Researcher: The site on the ABM domain of Streptomyces halstedii SchA sets a highly charged helical face beside exposed hydrophobic side chains. How can an antibody Fv cover both without stranding charges away from water?

The target is VRVVLMLDIRDGTQAEVLDAYERMSDRVAAVPGHISDQLCQSLENPTQWLITSEWESAPEFLAWANSEEHLEMVRPLEPYVRGTHSMRYSVL

The starting Fv is VH: QVQLVQSGAEVKKPGASVKVSCKASGYTFTSYDMHWVRQAPGQGLEWMGRIYRRGGFTKYAPRLQDRVTMTRDTSTSTVYMELSSLRSEDTAVYYCARDPPYGRGGEGGLDYWGQGTTVTVSS VL: DVVMTQSPLSLPVTLGQPASISCKSSQSVLYGKGINYLNWFQQRPGQSPRRLIYKASNRASGVPDRFSGSGSGTDFTLKISRVEAEDVGVYYCMQSQHHPPTFGQGTRLEIK

Folding the sequences together gives this model.
């Protein structure tokens, strides 16, 4: 499963988002089924960022995504993000 | 053999600026953050700021953010720290220090340090 | 800022004997389920700092196994099992969980 999370970040908060991402990446590496993640910035719009991740299975991703641990991980980002949009894909 | 080689000692008057360089070798420069840490004579260590591997963004100690600027030149693998409006309290040894990524179980921390650059501010 | 308090500030030790250095933080440096963003450094006289321990308890490459780190949350310890002459210097803890990263005031280890 590939997950794509689009982020609309507040201007001037890039370092804070980088810090939050690095911490989330450190914690999520131990979650069952997590394979990889990557942080990207749009070439066209500097405040549009994207996190892409790969998971061994949808149940493992959903178990984490619906957990209290996931909620606590994302809460520190809330002041720095105007909006998010998440999409999930099967890997063929 | 990771090396961080800093520019030479500086003597400055109050109100001037100083720019210290740190040239990196022996690793992929853009894969690591760089930090600056200073040490006043007989004192402990004070974190000044960092330049992120990702996008070259910066973050500074709140006490210094009005006066410090950090930049990098990826073509020469060199990081710069500029401190303006110098005061006698800025007399210190200034270190660059490499920060490996700590995400995904990485080490983090300041694993390699430059040799230090003495900046003396006197009237 | 998170205050890092080291004790003792001066630590005279007989060669071959153990040494123990405490570092206490004013706020927890634990992130999530067990990641402590706490590092230990050694600064020998006239030298740059050298990383000894990362993430509280992991020995950095090239650091002798007589050095060990332990602790979690707010209380951390650096131990040297058998002090050697080359261990003379100042030892610093540093937290990087909270902005800005902050160092302890240092512990001077001396042979005596």
């Amino acid at each position: 499963v590939r997950v794509v999370l689009m982020l609309d970040i507040r201007d001037g908060t890039q370092a804070e988002v980088l810090d939050a991402y690095e911490r989330m990446s450190d914690r999520v590496a131990a979650v069952p089924g997590h394979i990889s993640d990557q942080l990207c910035q749009s070439l066209e719009n500097p405040t549009q960022w994207l996190i892409t991740s790969e998971w061994e299975s949808a149940p493992e991703f959903l178990a984490w995504a619906n957990s209290e641990e996931h909620l606590e991980m994302v809460r520190p980002l809330e002041p720095y993000v105007r909006g998010t949009h998440s999409m999930r894909y099967s890997v063929l | 053999q990771v090396q961080l080689v800093q520019s030479g000692a500086e003597v400055k008057k109050p109100g001037a600026s100083v720019k210290v360089s740190c040239k990196a070798s022996g690793y992929t420069f853009t894969s690591y953050d760089m930090h600056w840490v200073r040490q006043a004579p007989g004192q402990g260590l004070e974190w000044m700021g960092r330049i992120y591997r990702r996008g070259g963004f910066t973050k500074y100690a709140p006490r210094l953010q009005d006066r410090v600027t950090m930049t990098r030149d990826t073509s020469t693998s060199t990081v710069y720290m500029e401190l303006s409006s110098l005061r006698s309290e800025d007399t210190a040894v200034y270190y660059c220090a490499r920060d490996p990524p700590y995400g995904r179980g990485g080490e983090g921390g300041l694993d390699y340090w430059g040799q230090g650059t003495t900046v003396t501010v006197s009237s | 800022d998170v205050v890092m308090t080291q004790s003792p500030l001066s630590l005279p030790v007989t060669l071959g004997q153990p040494a123990s250095i405490s570092c206490k933080s004013s706020q927890s440096v634990l992130y999530g389920k067990g990641i402590n963003y706490l590092n230990w450094f050694q600064q020998r006289p006239g030298q740059s700092p050298r990383r000894l321990i990362y993430k509280a308890s992991n020995r950095a490459s090239g650091v002798p196994d007589r050095f060990s780190g332990s602790g979690s949350g707010t209380d951390f310890t650096l131990k040297i099992s058998r002090v050697e002459a080359e261990d003379v210097g100042v030892y610093y803890c540093m937290q990087s969980q909270h902005h800005p990263p902050t160092f302890g005031q240092g512990t001077r280890l001396e042979i005596k």

Modeller: Every structure and binding outcome here is computed rather than measured. Numbering is sequential along each chain. Binder residues carry VH or VL; unprefixed residues are the target's.

Researcher: VH Arg54 lies against Leu18 and Tyr21, and VH Pro101 grazes Glu22. Is complex formation favoured or disfavoured by VH Arg54Val/Pro101Leu?

Modeller: Disfavoured, in the prediction, so the start remains the baseline. The leucine meets Glu22, but the valine scarcely reaches Leu18 and Gln41. Lost packing may matter, though either replacement could be responsible.

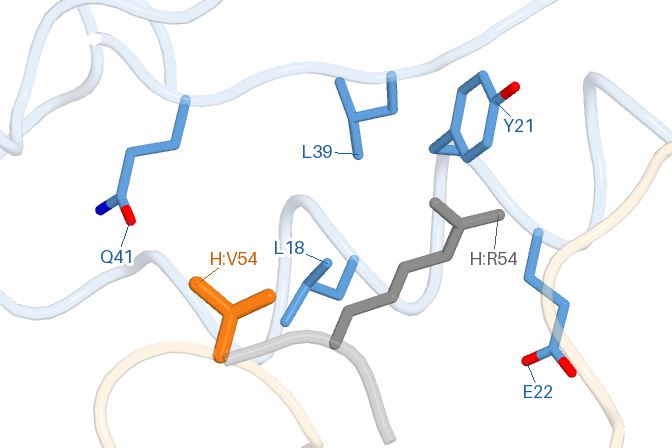
VH Arg54Val near Leu18, Tyr21 and Gln41, with the old side chain gray, the new orange and target residues blue. These views use one predicted model apiece and draw its polar contacts as dashes; only those that persist from model to model count as bonds in the text.

Researcher: VH Asp99 has no stable contact, while VH Tyr102 touches Glu22, Arg23 and Asp26. Would the Fv bind better or worse after VH Arg54Tyr/Asp99Arg/Tyr102Pro?

Modeller: Better, as modelled, and this becomes the baseline. In a shifted pose, VH Tyr54 covers Gln14, Leu18 and Trp49 and hydrogen-bonds to Gln41. VH Arg99 salt-bridges Glu22, and VH Pro102 meets Tyr21 and Glu22. Charge pairing and broader packing plausibly both contribute.

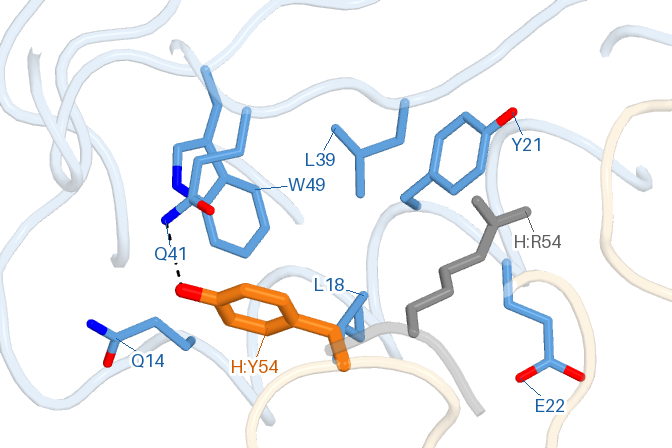
VH Arg54Tyr near Gln14, Leu18, Gln41 and Trp49.

Researcher: VH Arg104 brushes Gln38; VL Ser96 and VL Gln97 hydrogen-bond to Arg23. Does binding get worse or better with VH Arg104Lys/VL Ser96Asp/VL Gln97Leu?

Modeller: Most likely neither, by prediction. The lysine bonds to the backbone of Ala29 and His34, but the glutamine's side-chain bond disappears, as does VH Tyr54's bond to Gln41. Gains and losses may cancel.

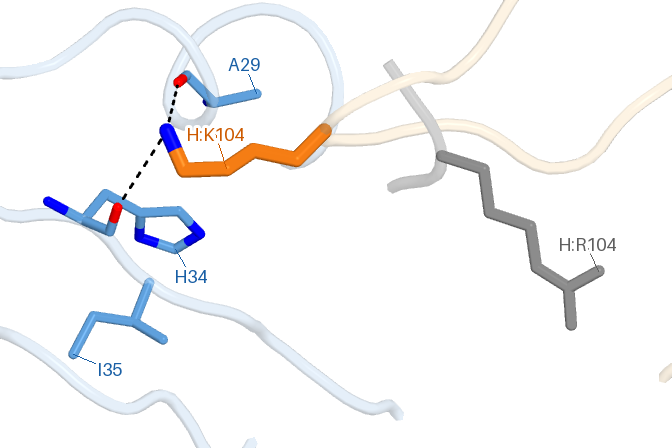
VH Arg104Lys near Ala29, His34 and Ile35, with the old binder overlaid on the new pose.

Researcher: VH Phe57 touches Gln14 and Ala15. Does VH Phe57Tyr/VH Arg104Lys/VL Gln97Leu favour or disfavour the complex?

Modeller: It is predicted to disfavour it strongly. VH Tyr57 reaches Leu18 and Trp49 and takes over the Gln41 bond, while VH Arg99 approaches both Asp26 and the like-charged Arg23. These contacts don't explain so large a drop.

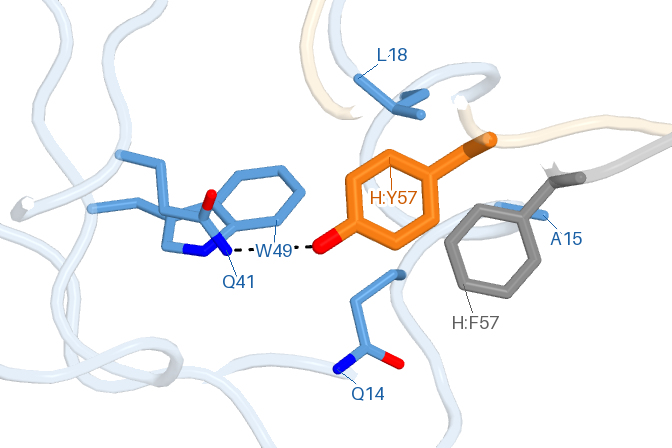
VH Phe57Tyr near Leu18, Gln41 and Trp49.

Researcher: VH Pro101 has no lasting contact in the baseline. Is binding better or worse after VH Pro101Leu/VH Arg104Lys/VL Gln97Leu?

Modeller: Far worse, as computed, with no reliable pose. Both mutants losing this proline fare poorly, so it may support the shape of CDR-H3.

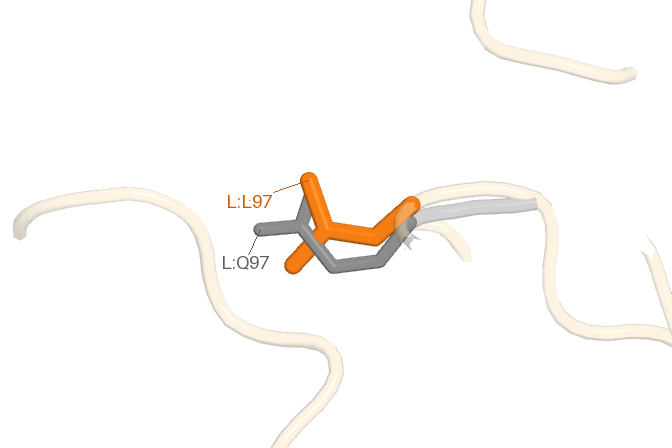
VL Gln97Leu, overlaid, with no target residue close enough to draw.

Researcher: VH Arg99 pairs with Glu22. Can you tell me whether binding worsens or improves with VH Arg99His/VH Arg104Lys/VL Gln97Leu?

Modeller: Neither is expected. Histidine hydrogen-bonds to Glu22, perhaps standing in for the salt bridge, and the lysine rests against Ser36.

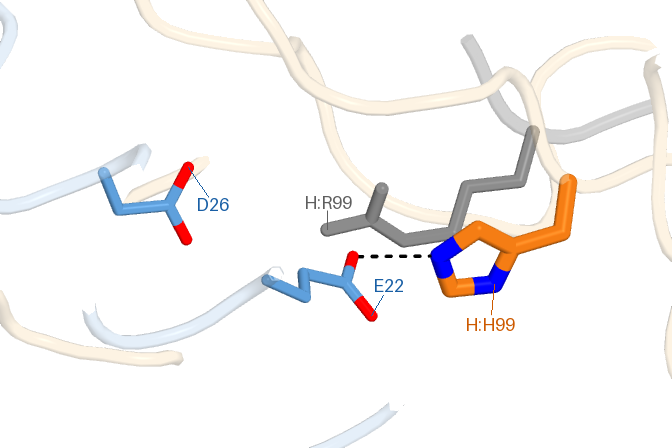
VH Arg99His near Glu22 and Asp26.

Researcher: The baseline still has VH Phe57 against Gln14 and Ala15. Is the complex favoured or disfavoured by VH Phe57Tyr/VL Ser96Asp?

Modeller: Neither; predicted formation is about unchanged. VH Tyr57 gains the Gln41 bond as VH Tyr54 loses it, possibly an even exchange. VL Asp96 keeps the backbone bond to Arg23.

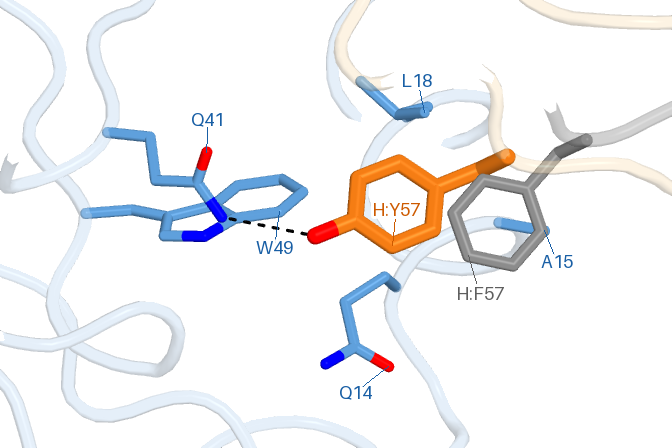
VH Phe57Tyr near Gln14, Ala15 and Gln41.

Researcher: Would binding be better or worse after just VH Arg104Lys/VL Ser96Asp, at the positions touching Gln38 and Arg23?

Modeller: Neither, it is modelled as similar. The lysine again bonds to Ala29 and His34. This mutant fares about the same with or without VL Gln97Leu, suggesting that the glutamine is dispensable in this background.

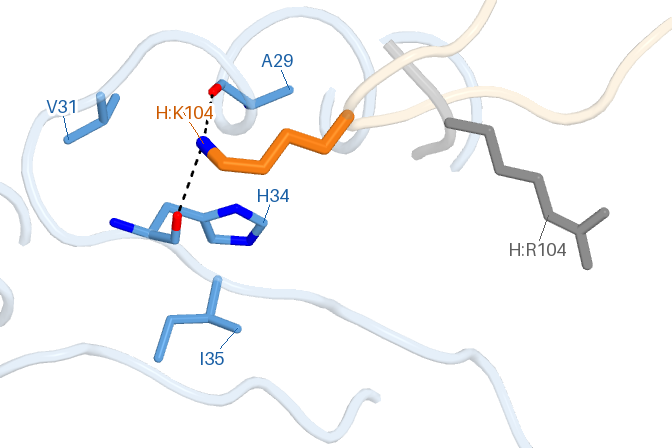
VH Arg104Lys, overlaid, near Ala29, Val31, His34 and Ile35.

Researcher: VH Lys59 pairs with Asp19, and VH Gly103's backbone bonds to Ser25 and Asp37. Does binding get worse or better with VH Lys59Arg/VH Gly103Arg/VL Ser96Gln?

Modeller: Much worse, the prediction says, despite new salt bridges from VH Arg59 to Glu16 and VH Arg103 to Asp37. The pose moves and VH Tyr54 leaves Gln41. The loop may need glycine's small size and flexibility, though that replacement isn't isolated.

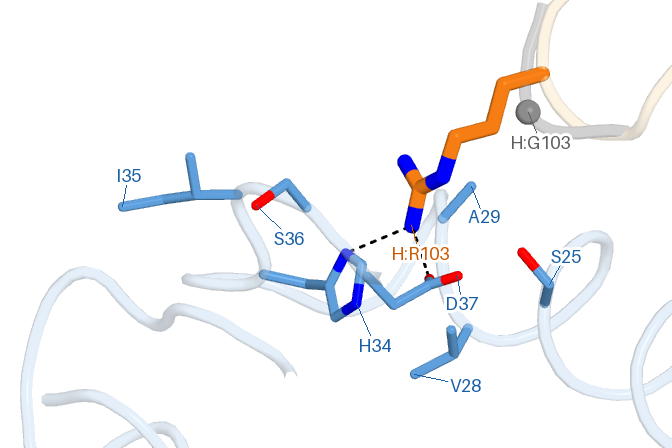
VH Gly103Arg, overlaid, near Ser25, His34 and Asp37.

Researcher: VL Tyr31 lies along Arg23 and Arg27, and VL Lys55 salt-bridges Asp26. Is formation favoured or disfavoured by VL Tyr31Ile/Lys55Asn?

Modeller: Disfavoured, as computed. Isoleucine still touches both arginines, but the shorter, neutral asparagine loses Asp26, a likely source of the cost.

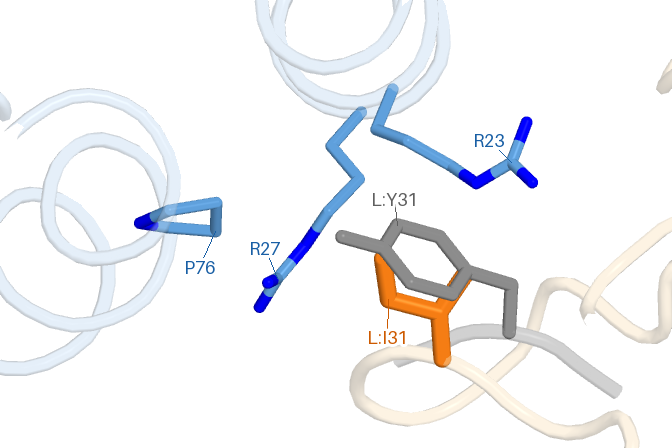
VL Tyr31Ile near Arg23, Arg27 and Pro76.

Researcher: VH Tyr52 touches Leu18 and hydrogen-bonds to Asp19. Would the Fv bind better or worse after VH Tyr52Phe/VL Gln97Leu?

Modeller: Far worse, by prediction, and the pose is uncertain. Phenylalanine lacks the hydroxyl for Asp19, which may matter, although the leucine also removes a hydrogen-bonding group.

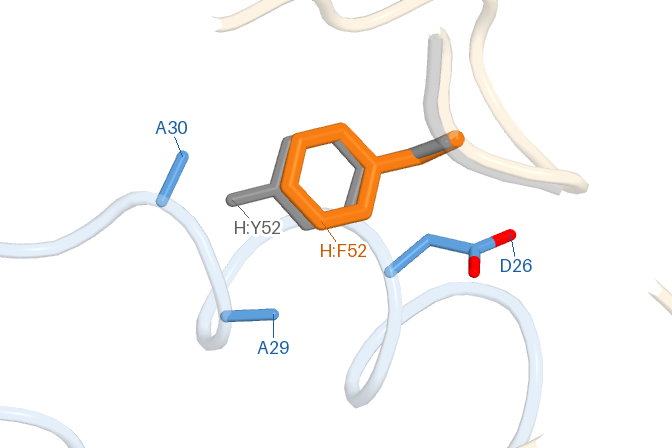
VH Tyr52Phe, overlaid, with Asp26, Ala29 and Ala30.

Researcher: What happens to binding with VH Phe57Thr/VH Arg99Asp/VL Tyr31Trp, replacing partners of Ala15, Glu22 and Arg27 respectively?

Modeller: It is expected to get much worse. Threonine adds Leu18 and tryptophan adds Met73 in a shifted pose, but VH Asp99 sits beside Glu22. Turning attraction into repulsion probably outweighs the extra packing.

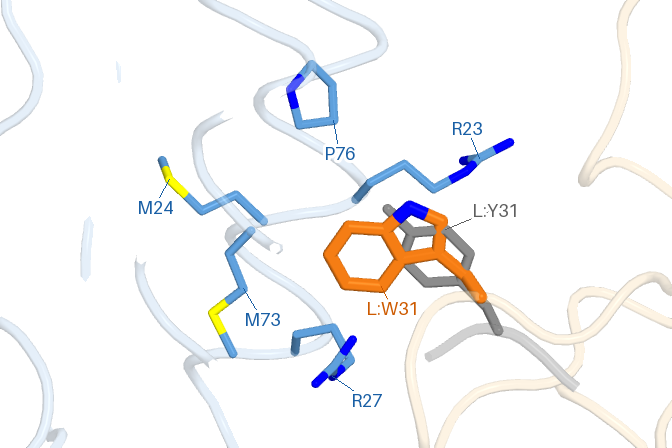
VL Tyr31Trp near Arg23, Arg27 and Met73.

Researcher: VH Arg50 salt-bridges Glu22, and VH Pro102 touches Tyr21 and Glu22. Does VH Arg50Tyr/VH Pro102Phe/VL Tyr31Glu favour or disfavour the complex?

Modeller: The modelled complex is strongly disfavoured, with no dependable pose. Removing a positive partner for Glu22 could contribute, but the three effects can't be separated.

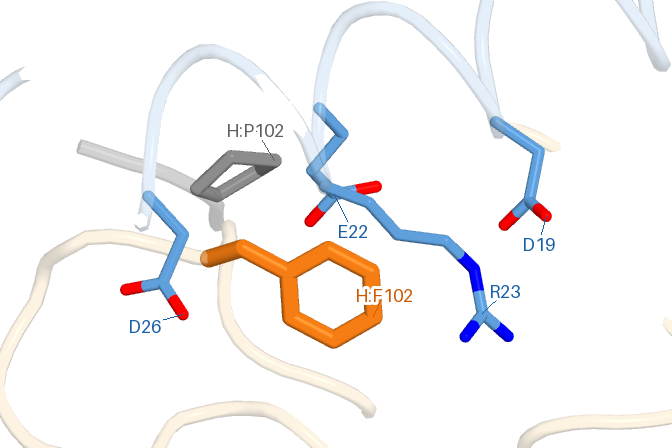
VH Pro102Phe, overlaid, with Asp19, Glu22, Arg23 and Asp26.

Researcher: Is binding better or worse after VH Gly103Thr/VL Tyr31Trp/VL Gln97Glu, where the old residues contact Ser25, Asp37, Arg23 and Arg27?

Modeller: Far worse, as predicted, and the contacts are too uncertain to interpret. A branched residue replacing glycine might strain the loop.

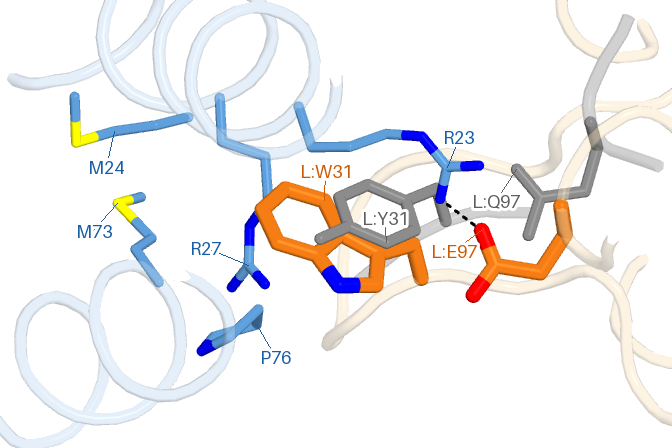
VL Tyr31Trp/Gln97Glu with Arg23, Arg27 and Met73.

Researcher: Does binding get worse or better with VH Phe57Tyr/VH Arg104Lys/VL Ser96Asp, replacing residues that touch Gln14, Ala15, Gln38 and Arg23?

Modeller: Slightly better, by prediction, and all three enter the baseline. The pose shifts, with VH Tyr57 against Gln14, Leu18 and Trp49 and bonded to Gln41. VH Lys104 bonds to the backbone of Ala29 and His34, and VL Asp96 keeps its backbone bond to Arg23. Neither earlier pair from this trio shows a gain, so small contributions may be adding up.

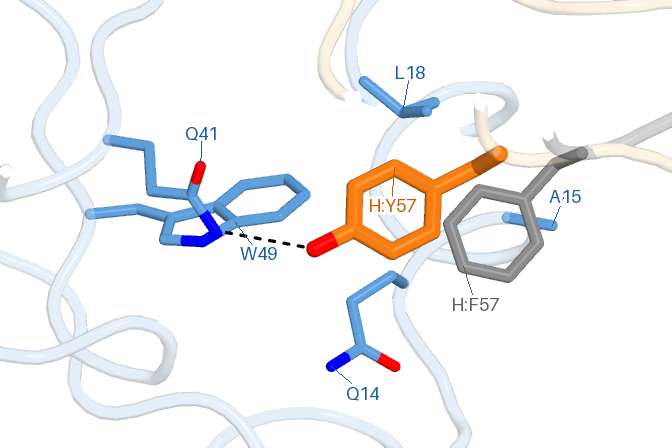
VH Phe57Tyr near Gln14, Leu18, Gln41 and Trp49.

Researcher: VH Tyr54 now touches Leu18 and Leu39, while VL Tyr31 remains against Arg23 and Arg27. Is formation favoured or disfavoured by VH Tyr54Met/VL Tyr31Glu?

Modeller: Favoured, as computed, making this the baseline. Flexible methionine keeps both leucines and adds Cys40, Gln41 and Trp49 on the strands. Glutamate keeps both arginines and salt-bridges Arg27. Closer fit, complementary charge or both could explain the gain.

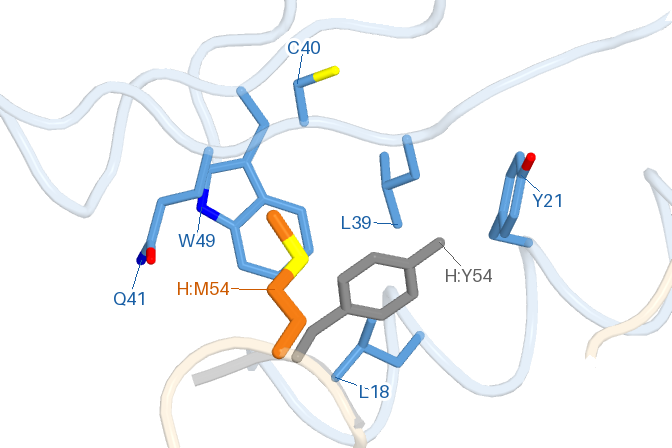
VH Tyr54Met near Leu18, Leu39, Cys40, Gln41 and Trp49.

Researcher: VH Met54 fills that patch, VH Pro102 touches Glu22 and Ser25, and VL Asp96 bonds to Arg23. Is binding better or worse after VH Met54Val/VH Pro102Tyr/VL Asp96Ser?

Modeller: Neither; predicted binding is similar, so the baseline stays. Valine reaches only Leu18, and VH Arg99 loses its salt bridge. The tyrosine bonds to Glu22 and touches Asp26, perhaps compensating.

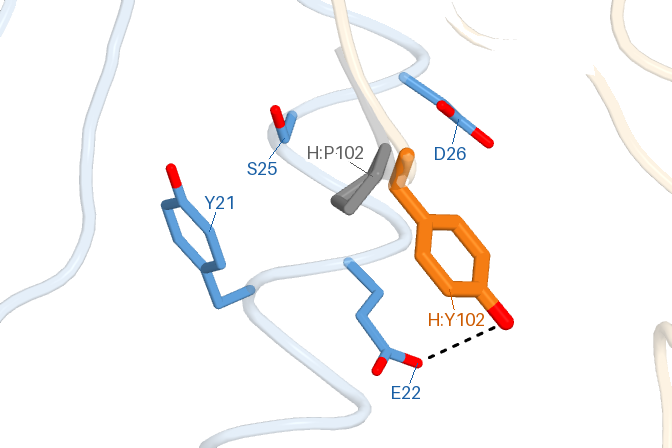
VH Pro102Tyr near Glu22, Ser25 and Asp26.

Researcher: VH Tyr52 contacts Ala15, Leu18 and Asp19; VH Lys104 contacts Ala29, His34 and Ile35. Does binding worsen or improve with VH Tyr52His/Lys104Ile?

Modeller: It is predicted to worsen greatly, leaving no trustworthy pose. Histidine may fall short of Asp19, and isoleucine's side chain cannot donate lysine's hydrogen bonds.

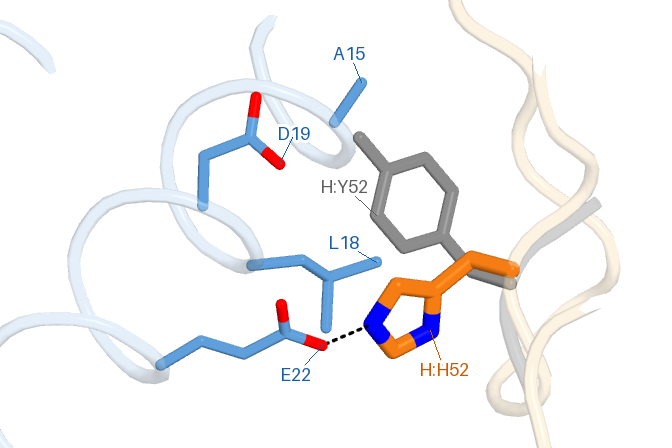
VH Tyr52His with Ala15, Leu18, Asp19 and Glu22.

Researcher: Which design ranks highest overall?

Modeller: The one carrying VH Arg54Met/Phe57Tyr/Asp99Arg/Tyr102Pro/Arg104Lys and VL Tyr31Glu/Ser96Asp. It is predicted to bind far better than the start, with a confidently modelled interface.

Its sequence is VH: QVQLVQSGAEVKKPGASVKVSCKASGYTFTSYDMHWVRQAPGQGLEWMGRIYRMGGYTKYAPRLQDRVTMTRDTSTSTVYMELSSLRSEDTAVYYCARRPPPGKGGEGGLDYWGQGTTVTVSS VL: DVVMTQSPLSLPVTLGQPASISCKSSQSVLEGKGINYLNWFQQRPGQSPRRLIYKASNRASGVPDRFSGSGSGTDFTLKISRVEAEDVGVYYCMQDQHHPPTFGQGTRLEIK

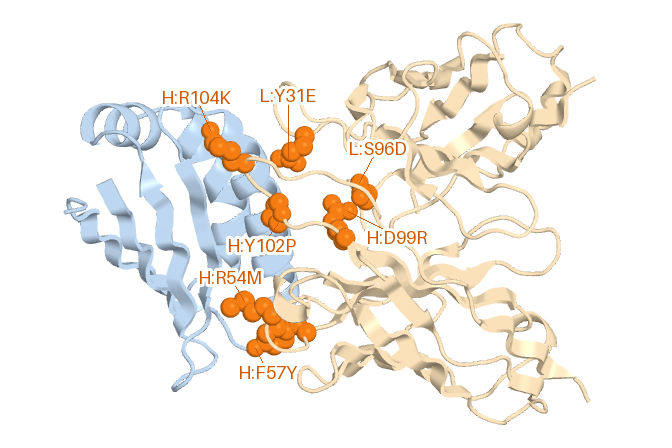
The whole final complex, target pale blue and binder pale orange, with side chains differing from the start as orange spheres.

Researcher: What does this target want from a binder?

Modeller: The predictions favour matched charges along the helical face: VH Arg50, VH Lys59 and VH Arg99 for Asp19 and Glu22, VL Lys55 for Asp26, and VL Glu31 for Arg27. Hydrogen bonds supplement these, from VH Tyr52 to Asp19, VL Tyr37 to Asp26, VL Asp96 and VL Gln97 to Arg23, and VH Lys104 to the target's backbone. Around Leu18 and Trp49, they favour flexible, nonpolar VH Met54 beside aromatic VH Tyr57, although valine can replace the methionine in one combination.

They argue against an acid at VH 99, losing the charge at VL 55, or replacing VH Tyr52, VH Pro101 or VH Gly103. Each warning comes from combined replacements, so blame for any single position remains an inference.